# Editing a minibinder against a Methanobacterium protein

The target was the dinitrogenase iron-molybdenum cofactor biosynthesis domain-containing protein from Methanobacterium.

Target sequence: MKIAVASSDGKTVNQHFGQACHFLIFQIGKKGLEFIELREKSKKPVYDHEYRWKRGLDVIKDCKVIFCRRIGEEPRKELEELGIEVVESKKETIPCAITQYLTLMINGIKLEGKTEH

Starting binder: SFMLRLKLKFLFNSKAALESIIKSIKEKIGQGQDSPREKNLLTAFQEELAKTKGQVVQAEAEVAADDN

Computed backbone of the complex, before any changes:
Amino acid sequence: MKIAVASSDGKTVNQHFGQACHFLIFQIGKKGLEFIELREKSKKPVYDHEYRWKRGLDVIKDCKVIFCRRIGEEPRKELEELGIEVVESKKETIPCAITQYLTLMINGIKLEGKTEH
Amino acid sequence: SFMLRLKLKFLFNSKAALESIIKSIKEKIGQGQDSPREKNLLTAFQEELAKTKGQVVQAEAEVAADDN
């Protein structure tokens, strides 16, 4: 399972999905969490504003999760239709955002025991 | 207490995940994938691991104190 993070600095989740030019790719597998590669969006001229965010979608379409600071309604809908989960982060560090996500995913799988007090 | 043990389990899972990712980032940098963004990524993960290690130590101390 691949995770993409939209980031301009490599430290924080700081990019709007449609404006992001760089994506950091991680993989969760039997060996745990790994960093795979930095991907860059094509710099070819764009004649239509809609085309800008579609280039980002093409770069990360093999991923199951995308972390970004913000995302428009149209690209969010298309990513979700492709089965790609969108996680909006509010300028959190990449490690913090990923760690929190992994914790929630683990708890969702194991069915947390009830605590009533 | 149950709450302290649950917190400690969460911290160990986070620590293990951070150690794994740091190893993979170092390997990619050593293979020549060493742009400023990749170097920044390594630093960010090392800082988070140090924070998590401190939280583990504190949680272990709290569990030990709670046994009284």
């Amino acid at each position: 399972m691949k995770i993409a993070v939209a980031s301009s600095d490599g430290k924080t989740v700081n990019q709007h999905f449609g404006q992001a030019c760089h994506f950091l790719i991680f993989q969760i597998g039997k060996k745990g969490l790994e960093f795979i590669e930095l991907r860059e969006k094509s710099k070819k001229p764009v004649y239509d504003h809609e085309y800008r965010w579609k280039r980002g979608l093409d770069v990360i379409k093999d991923c199951k999760v995308i972390f970004c600071r913000r995302i428009g309604e149209e690209p969010r809908k298309e990513l979700e239709e492709l089965g790609i989960e969108v996680v909006e982060s509010k300028k959190e560090t990449i490690p913090c955002a990923i760690t929190q996500y992994l914790t929630l995913m683990i708890n969702g799988i194991k069915l947390e025991g009830k605590t009533e007090h | 207490s149950f709450m302290l043990r649950l917190k400690l389990k969460f911290l160990f899972n986070s620590k293990a995940a951070l150690e794994s990712i740091i190893k993979s980032i170092k390997e990619k940098i050593g293979q020549g994938q060493d742009s400023p963004r990749e170097k920044n990524l390594l630093t960010a993960f090392q800082e988070e691991l140090a924070k998590t290690k401190g939280q583990v130590v504190q949680a272990e101390a709290e569990v030990a104190a709670d046994d009284n």

All structures and binding changes here were computed, and none was measured.

## Round 1: Leu18Phe/Asn40Thr

The Leu18Phe/Asn40Thr variant, set against the starting design, was predicted to be a much weaker binder. Binder Leu18 had grazed target Thr99, while Asn40 had hydrogen-bonded to the backbone of target Asp9 and rested against Gly10 and Lys11. The variant could not be placed reliably, so neither edit could be singled out.

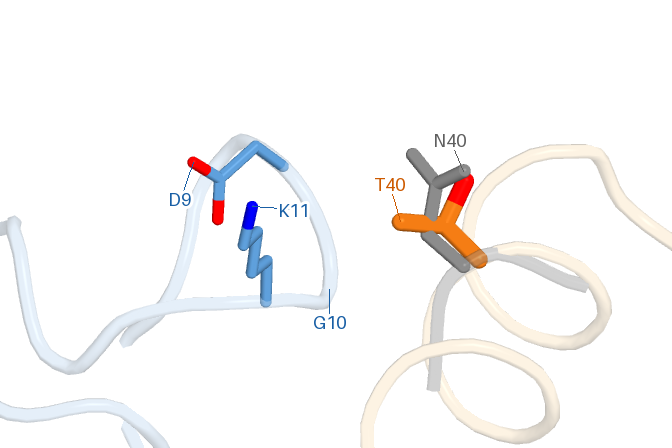
Asn40Thr, with the old side chain gray, the new one orange, and target Asp9, Gly10 and Lys11 blue. These views use one predicted model apiece and draw its polar contacts as dashes; the discussion ignores those that don't recur across predictions.

## Round 2: Lys28Leu/Leu41Arg

Once Lys28Leu/Leu41Arg was introduced, modelled binding became far weaker. Binder Lys28 had lain against target Phe35 and Ile36, and Leu41 against the target's Leu24, Phe26, Phe35 and Ile94. No dependable pose emerged, but a charge plausibly suited that greasy patch poorly.

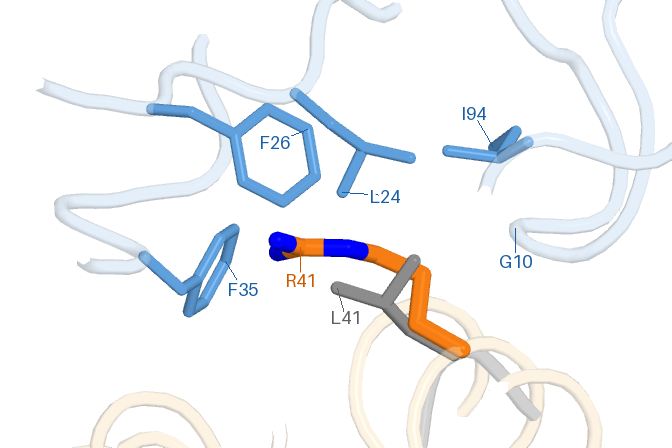
Leu41Arg, overlaid on the earlier pose, near target Leu24, Phe26, Phe35 and Ile94.

## Round 3: Asn40Gln

Asn40Gln seemed to leave predicted affinity much lower. Glutamine still touched target Lys11 but lost Gly10 and the hydrogen bond to the Asp9 backbone, and binder Arg37 lost its bond to target His22. Both side chains carry an amide, so this target loop probably needed asparagine's exact reach.

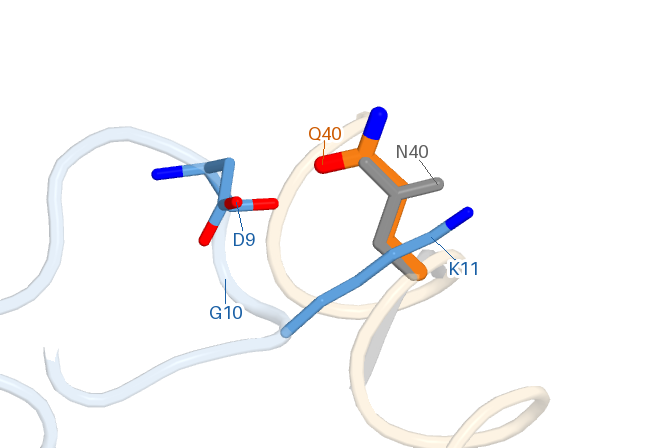
Asn40Gln beside target Asp9, Gly10 and Lys11.

## Round 4: Leu41Arg

In this binder, Leu41Arg alone sharply reduced computed binding. Again the pose was uncertain, but the arginine was enough to do harm without Lys28Leu. Burying a charge among the target's hydrophobic side chains likely cost too much in lost hydration.

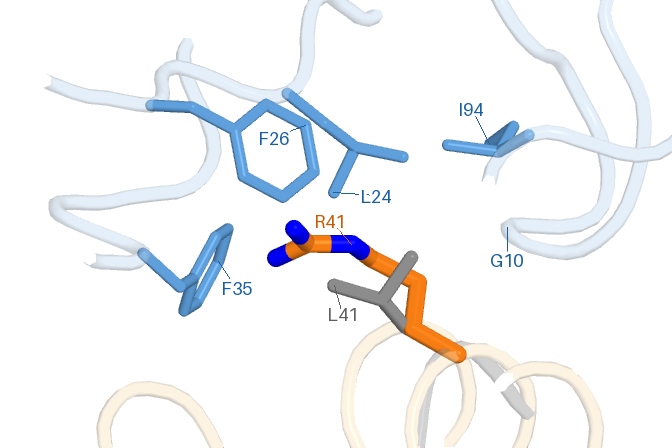
Leu41Arg, overlaid on the earlier pose, with target Gly10, Phe26, Phe35 and Ile94.

## Round 5: Phe45Tyr

Given Phe45Tyr, the model expected greatly diminished binding. Phe45, on the binder's second helix, had nestled against target Phe26, Ile94 and Pro95. The variant had no trustworthy pose, though the added hydroxyl may have lacked room or a polar partner there.

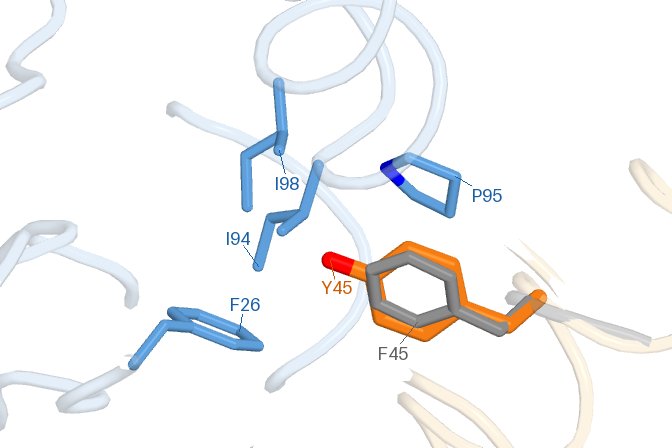
Phe45Tyr, overlaid on the earlier pose, near target Phe26, Ile94 and Pro95.

## Round 6: Lys9Ile/Ile25Leu

Set against the starting design, Lys9Ile/Ile25Leu was a much weaker binder in the prediction. Binder position 9 made no lasting contact either way, and position 25 kept touching target Phe35. Binder Ile21 did lose target Phe26, but the contacts hardly explained so large a drop.

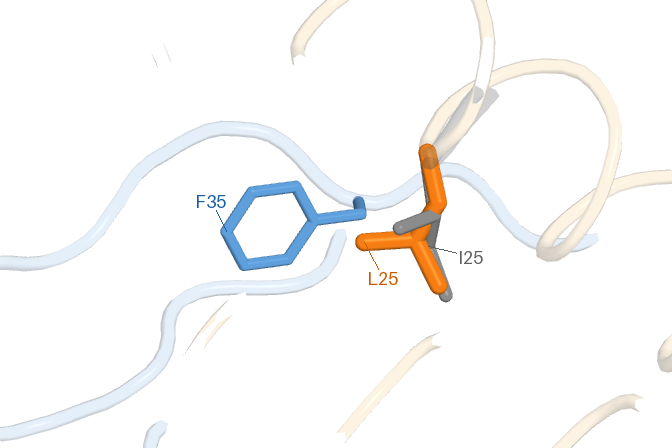
Ile25Leu beside target Phe35.

## Round 7: Glu38Asp

With Glu38Asp in place, the design became a far weaker predicted binder. Binder Glu38 had leaned on target Phe35 and Leu38. No clear pose resulted, but aspartate, one methylene shorter, presumably offered those residues less nonpolar surface while keeping the charge.

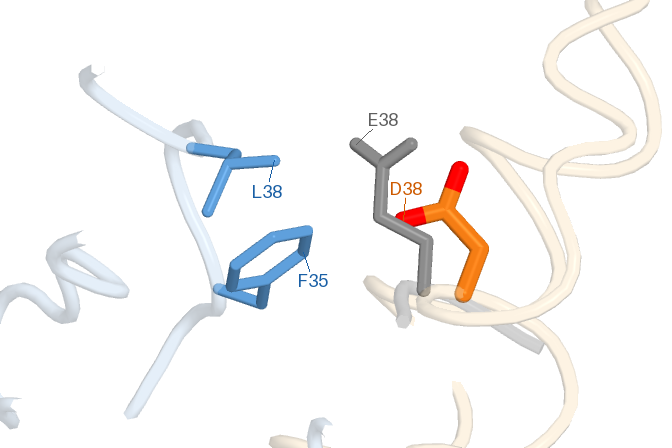
Glu38Asp beside target Phe35 and Leu38.

## Round 8: Ser14Thr/Ser24Leu

Ser14Thr/Ser24Leu appeared to leave computed affinity much lower. Binder Ser14 had no stable contact, whereas Ser24 had touched target Glu34 and hydrogen-bonded to the Phe35 backbone. Leucine's side chain cannot make such a bond, a possible cause, though the edits came together and the pose was unresolved.

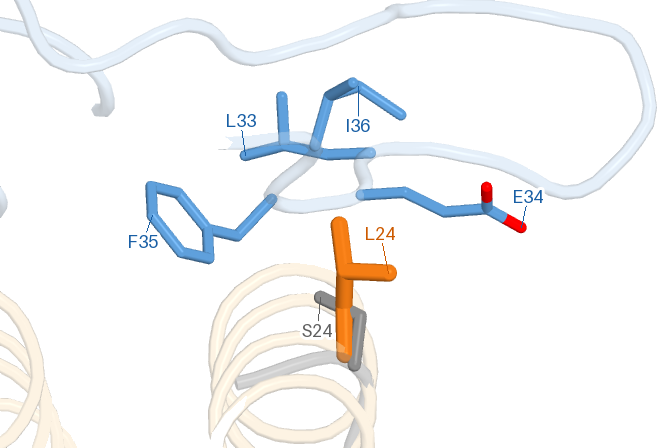
Ser24Leu, overlaid on the earlier pose, near target Glu34 and Phe35.

## Round 9: Ile21Tyr/Glu48Gln

Here, Ile21Tyr/Glu48Gln severely reduced predicted binding. Binder Ile21 had sat against target Phe26 and Leu33, and Glu48 against target Pro95. Tyrosine may have crowded the target's strands, but without a credible pose or separate edits, that remained a guess.

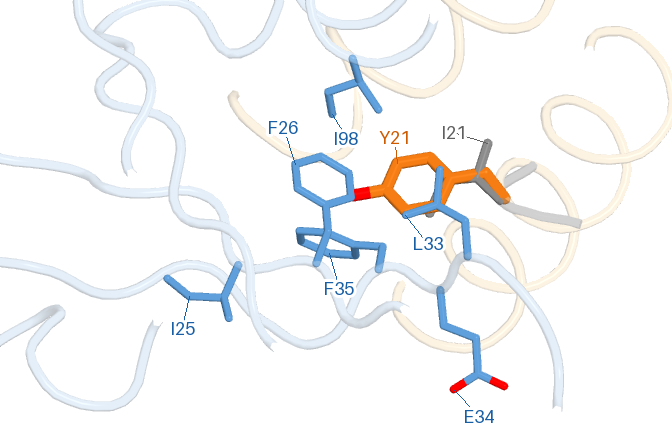
Ile21Tyr, overlaid on the earlier pose, near target Phe26, Leu33 and Phe35.

## Round 10: Ser20Tyr/Glu48Trp

For Ser20Tyr/Glu48Trp, the model expected much poorer binding. Binder Ser20 had only brushed target Lys31 and Leu33, while Glu48 had met target Pro95. Either large ring might have obstructed the fit, and no reliable complex was available to tell.

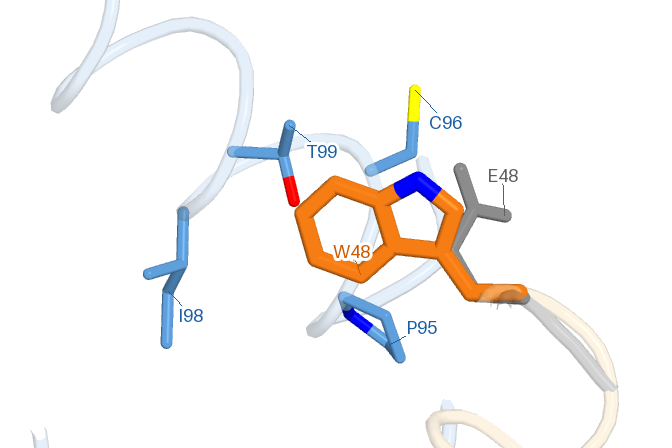
Glu48Trp, overlaid on the earlier pose, near target Pro95, Cys96 and Thr99.

## Round 11: Lys28Tyr/Leu41Gln

The Lys28Tyr/Leu41Gln variant was computed to be far weaker than the starting binder. Binder Tyr28 kept target Phe35, traded Ile36 for Glu37 and bonded to the Leu38 backbone. Binder Gln41 lost target Leu24, Phe26 and Ile94 and the backbone bond with Gly10, while binder Arg37 lost its hydrogen bonds. New contacts along the first helix apparently could not offset those losses.

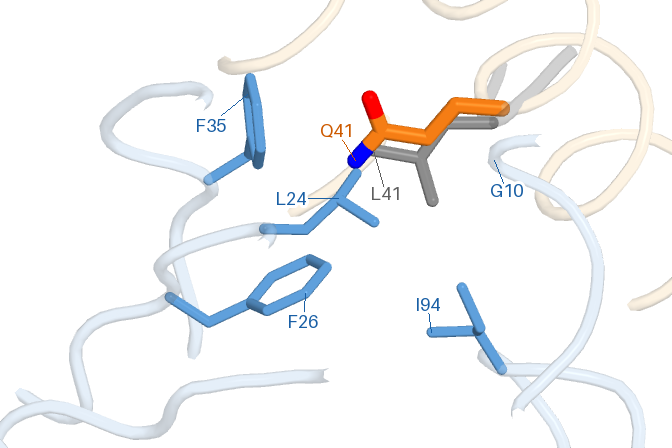
Leu41Gln with target Gly10, Leu24, Phe26, Phe35 and Ile94.

## Round 12: Ser24Tyr/Asn40Ser

Once Ser24Tyr/Asn40Ser went in, predicted binding became much weaker. Both original residues had hydrogen-bonded to the target's backbone, at Phe35 and Asp9 respectively. The pose was uncertain, but tyrosine may have been too bulky, serine too short, or both.

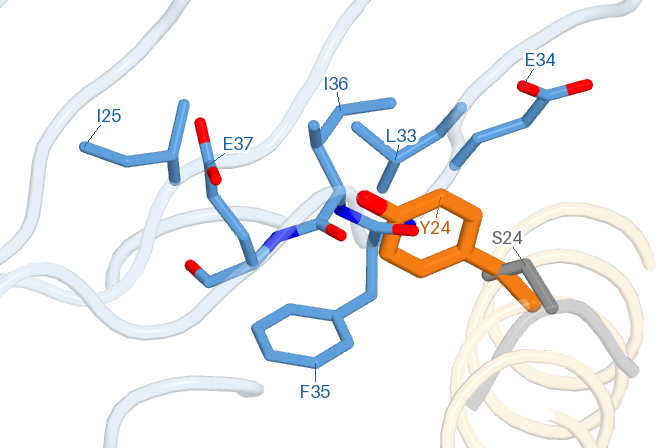
Ser24Tyr, overlaid on the earlier pose, near target Glu34, Phe35 and Ile36.

## Round 13: Leu18Trp/Ala44Glu

Leu18Trp/Ala44Glu seemed to leave modelled affinity lower. Binder Trp18 reached target Pro95, while Glu44 gave up that proline and formed a salt bridge with target Lys11. The binder shifted, and its Arg37 exchanged a bond to target Ser8 for a salt bridge with target Glu40. Its Lys28 also lost packing, so the move perhaps cost more than the charge pairs returned. The start remained the best design so far.

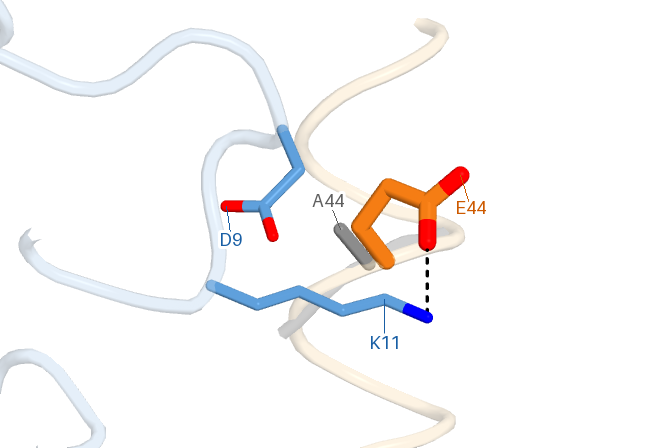
Ala44Glu near target Asp9 and Lys11, with the old binder overlaid on the new pose.

## Round 14: Glu38Val

In this binder, Glu38Val boosted predicted binding. Valine touched the same target residues as glutamate, Phe35 and Leu38. Together with the aspartate result, this suggested that the patch preferred a nonpolar neighbor to a carboxylate. The edit was carried forward.

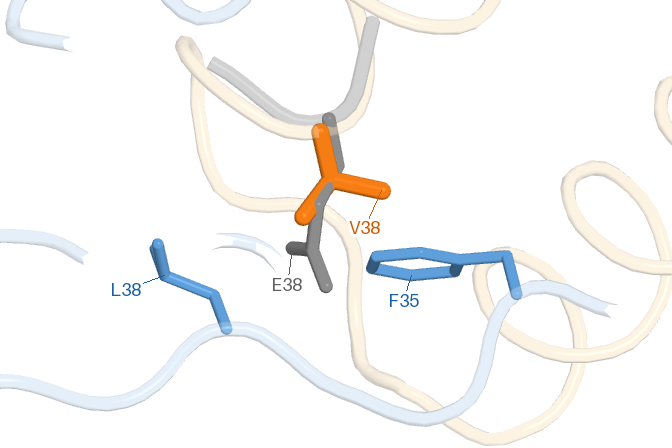
Glu38Val beside target Phe35 and Leu38.

## Round 15: Arg37Gln/Val63Ile

Given Arg37Gln/Val63Ile, the model expected roughly unaltered binding. Binder Gln37 still touched target Asp9 and Leu38 but lacked arginine's hydrogen bonds to Ser8 and His22. Binder Val38 lost target Leu38, and position 63 stayed off the interface. Those bonds may have contributed little on balance. Neither edit was kept.

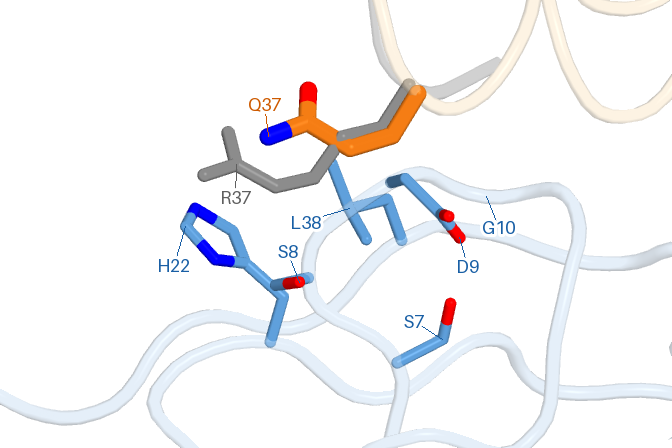
Arg37Gln with target Ser8, Asp9, His22 and Leu38.

## Round 16: Phe10Asn/Phe12Arg

The Phe10Asn/Phe12Arg variant, set against the best design so far, was a stronger predicted binder. Binder Phe10 had skimmed target Thr103, whereas Asn10 settled against it and hydrogen-bonded to target Asn107. Binder position 12 made no persistent contact before or after. An amide plausibly suited this polar stretch of target helix, though neither edit was tried alone. Both were kept.

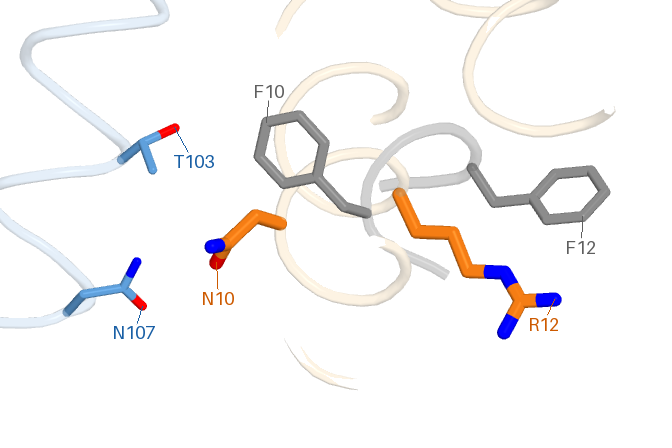
Phe10Asn and Phe12Arg with target Thr103 and Asn107.

## Round 17: Ile21Ala/Phe45Met

Once Ile21Ala/Phe45Met was introduced, modelled binding became tighter. Binder Ala21 gave up target Phe26 but gained a backbone-to-backbone hydrogen bond with Leu33. Binder Met45 kept target Phe26 and Pro95 while losing Ile94.

Elsewhere, binder Ser20 bonded to the backbone of target Lys31, Leu18 reached target Pro95 and Glu48 reached target Cys96, although Leu41 lost target Leu24. A smaller residue and a more flexible one may together have let the helices sit closer. Both edits were carried forward.

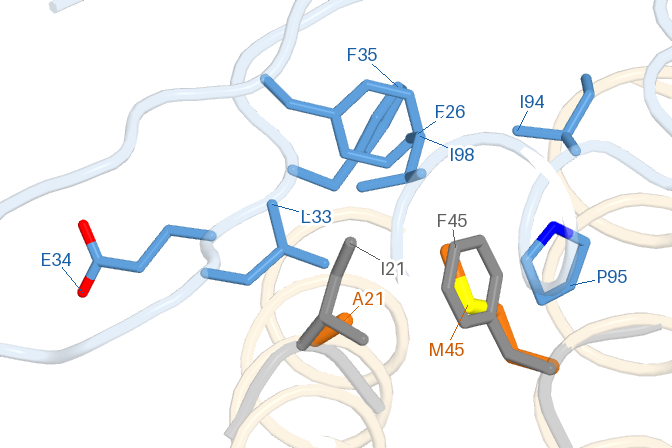
Ile21Ala and Phe45Met with target Phe26, Leu33, Ile94 and Pro95.

## Round 18: Leu18Tyr/Glu48Met

Leu18Tyr/Glu48Met appeared to leave predicted affinity far lower. Binder Tyr18 kept target Pro95 but lost Thr99, and Met48 left target Pro95 and Cys96 for Lys11. Binder Ser14 also lost target Thr99, suggesting a loosened hold on that helix. The pair was dropped.

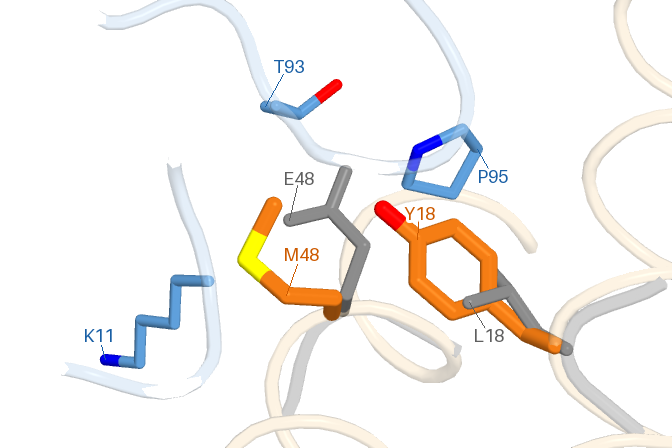
Leu18Tyr and Glu48Met near target Lys11, Thr93 and Pro95, with the old binder overlaid on the new pose.

## The final design and what the predictions favored

The best design overall came from round 17. It carried Phe10Asn/Phe12Arg/Ile21Ala/Glu38Val/Phe45Met and was predicted to bind far better than the start, with a confidently modelled interface.

Final binder: SFMLRLKLKNLRNSKAALESAIKSIKEKIGQGQDSPRVKNLLTAMQEELAKTKGQVVQAEAEVAADDN

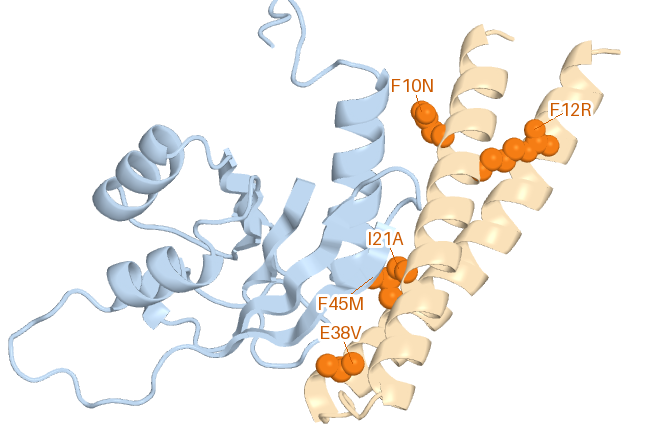
The final complex, with the target pale blue, the binder pale orange and side chains that differ from the start as orange spheres.

The predictions favored a nonpolar center over the target's Phe26, Phe35, Ile94 and Pro95, supplied by binder Ile25, Val38, Leu41, Ala44 and Met45. Methionine at 45 was favored in company with a small alanine at 21.

Around that center, they favored short polar binder residues that reached the target's backbone: Ser20 to Lys31 and Leu33, Ser24 to Phe35, and Asn40 to Asp9. Binder Leu18 and Glu48 rested on the target helix, with Asn10, introduced alongside Arg12, bonding farther along it. Binder Lys28 lined target Phe35 and Ile36, while Arg37 seemed replaceable by glutamine despite its hydrogen bonds.

The clearest things to avoid in the binder, each tried alone, were arginine at 41, aspartate at 38, glutamine at 40 and tyrosine at 45. New aromatic rings at 18, 20, 21, 24, 28 or 48 also accompanied weaker predicted binding, but always with a second edit, so that warning was less certain.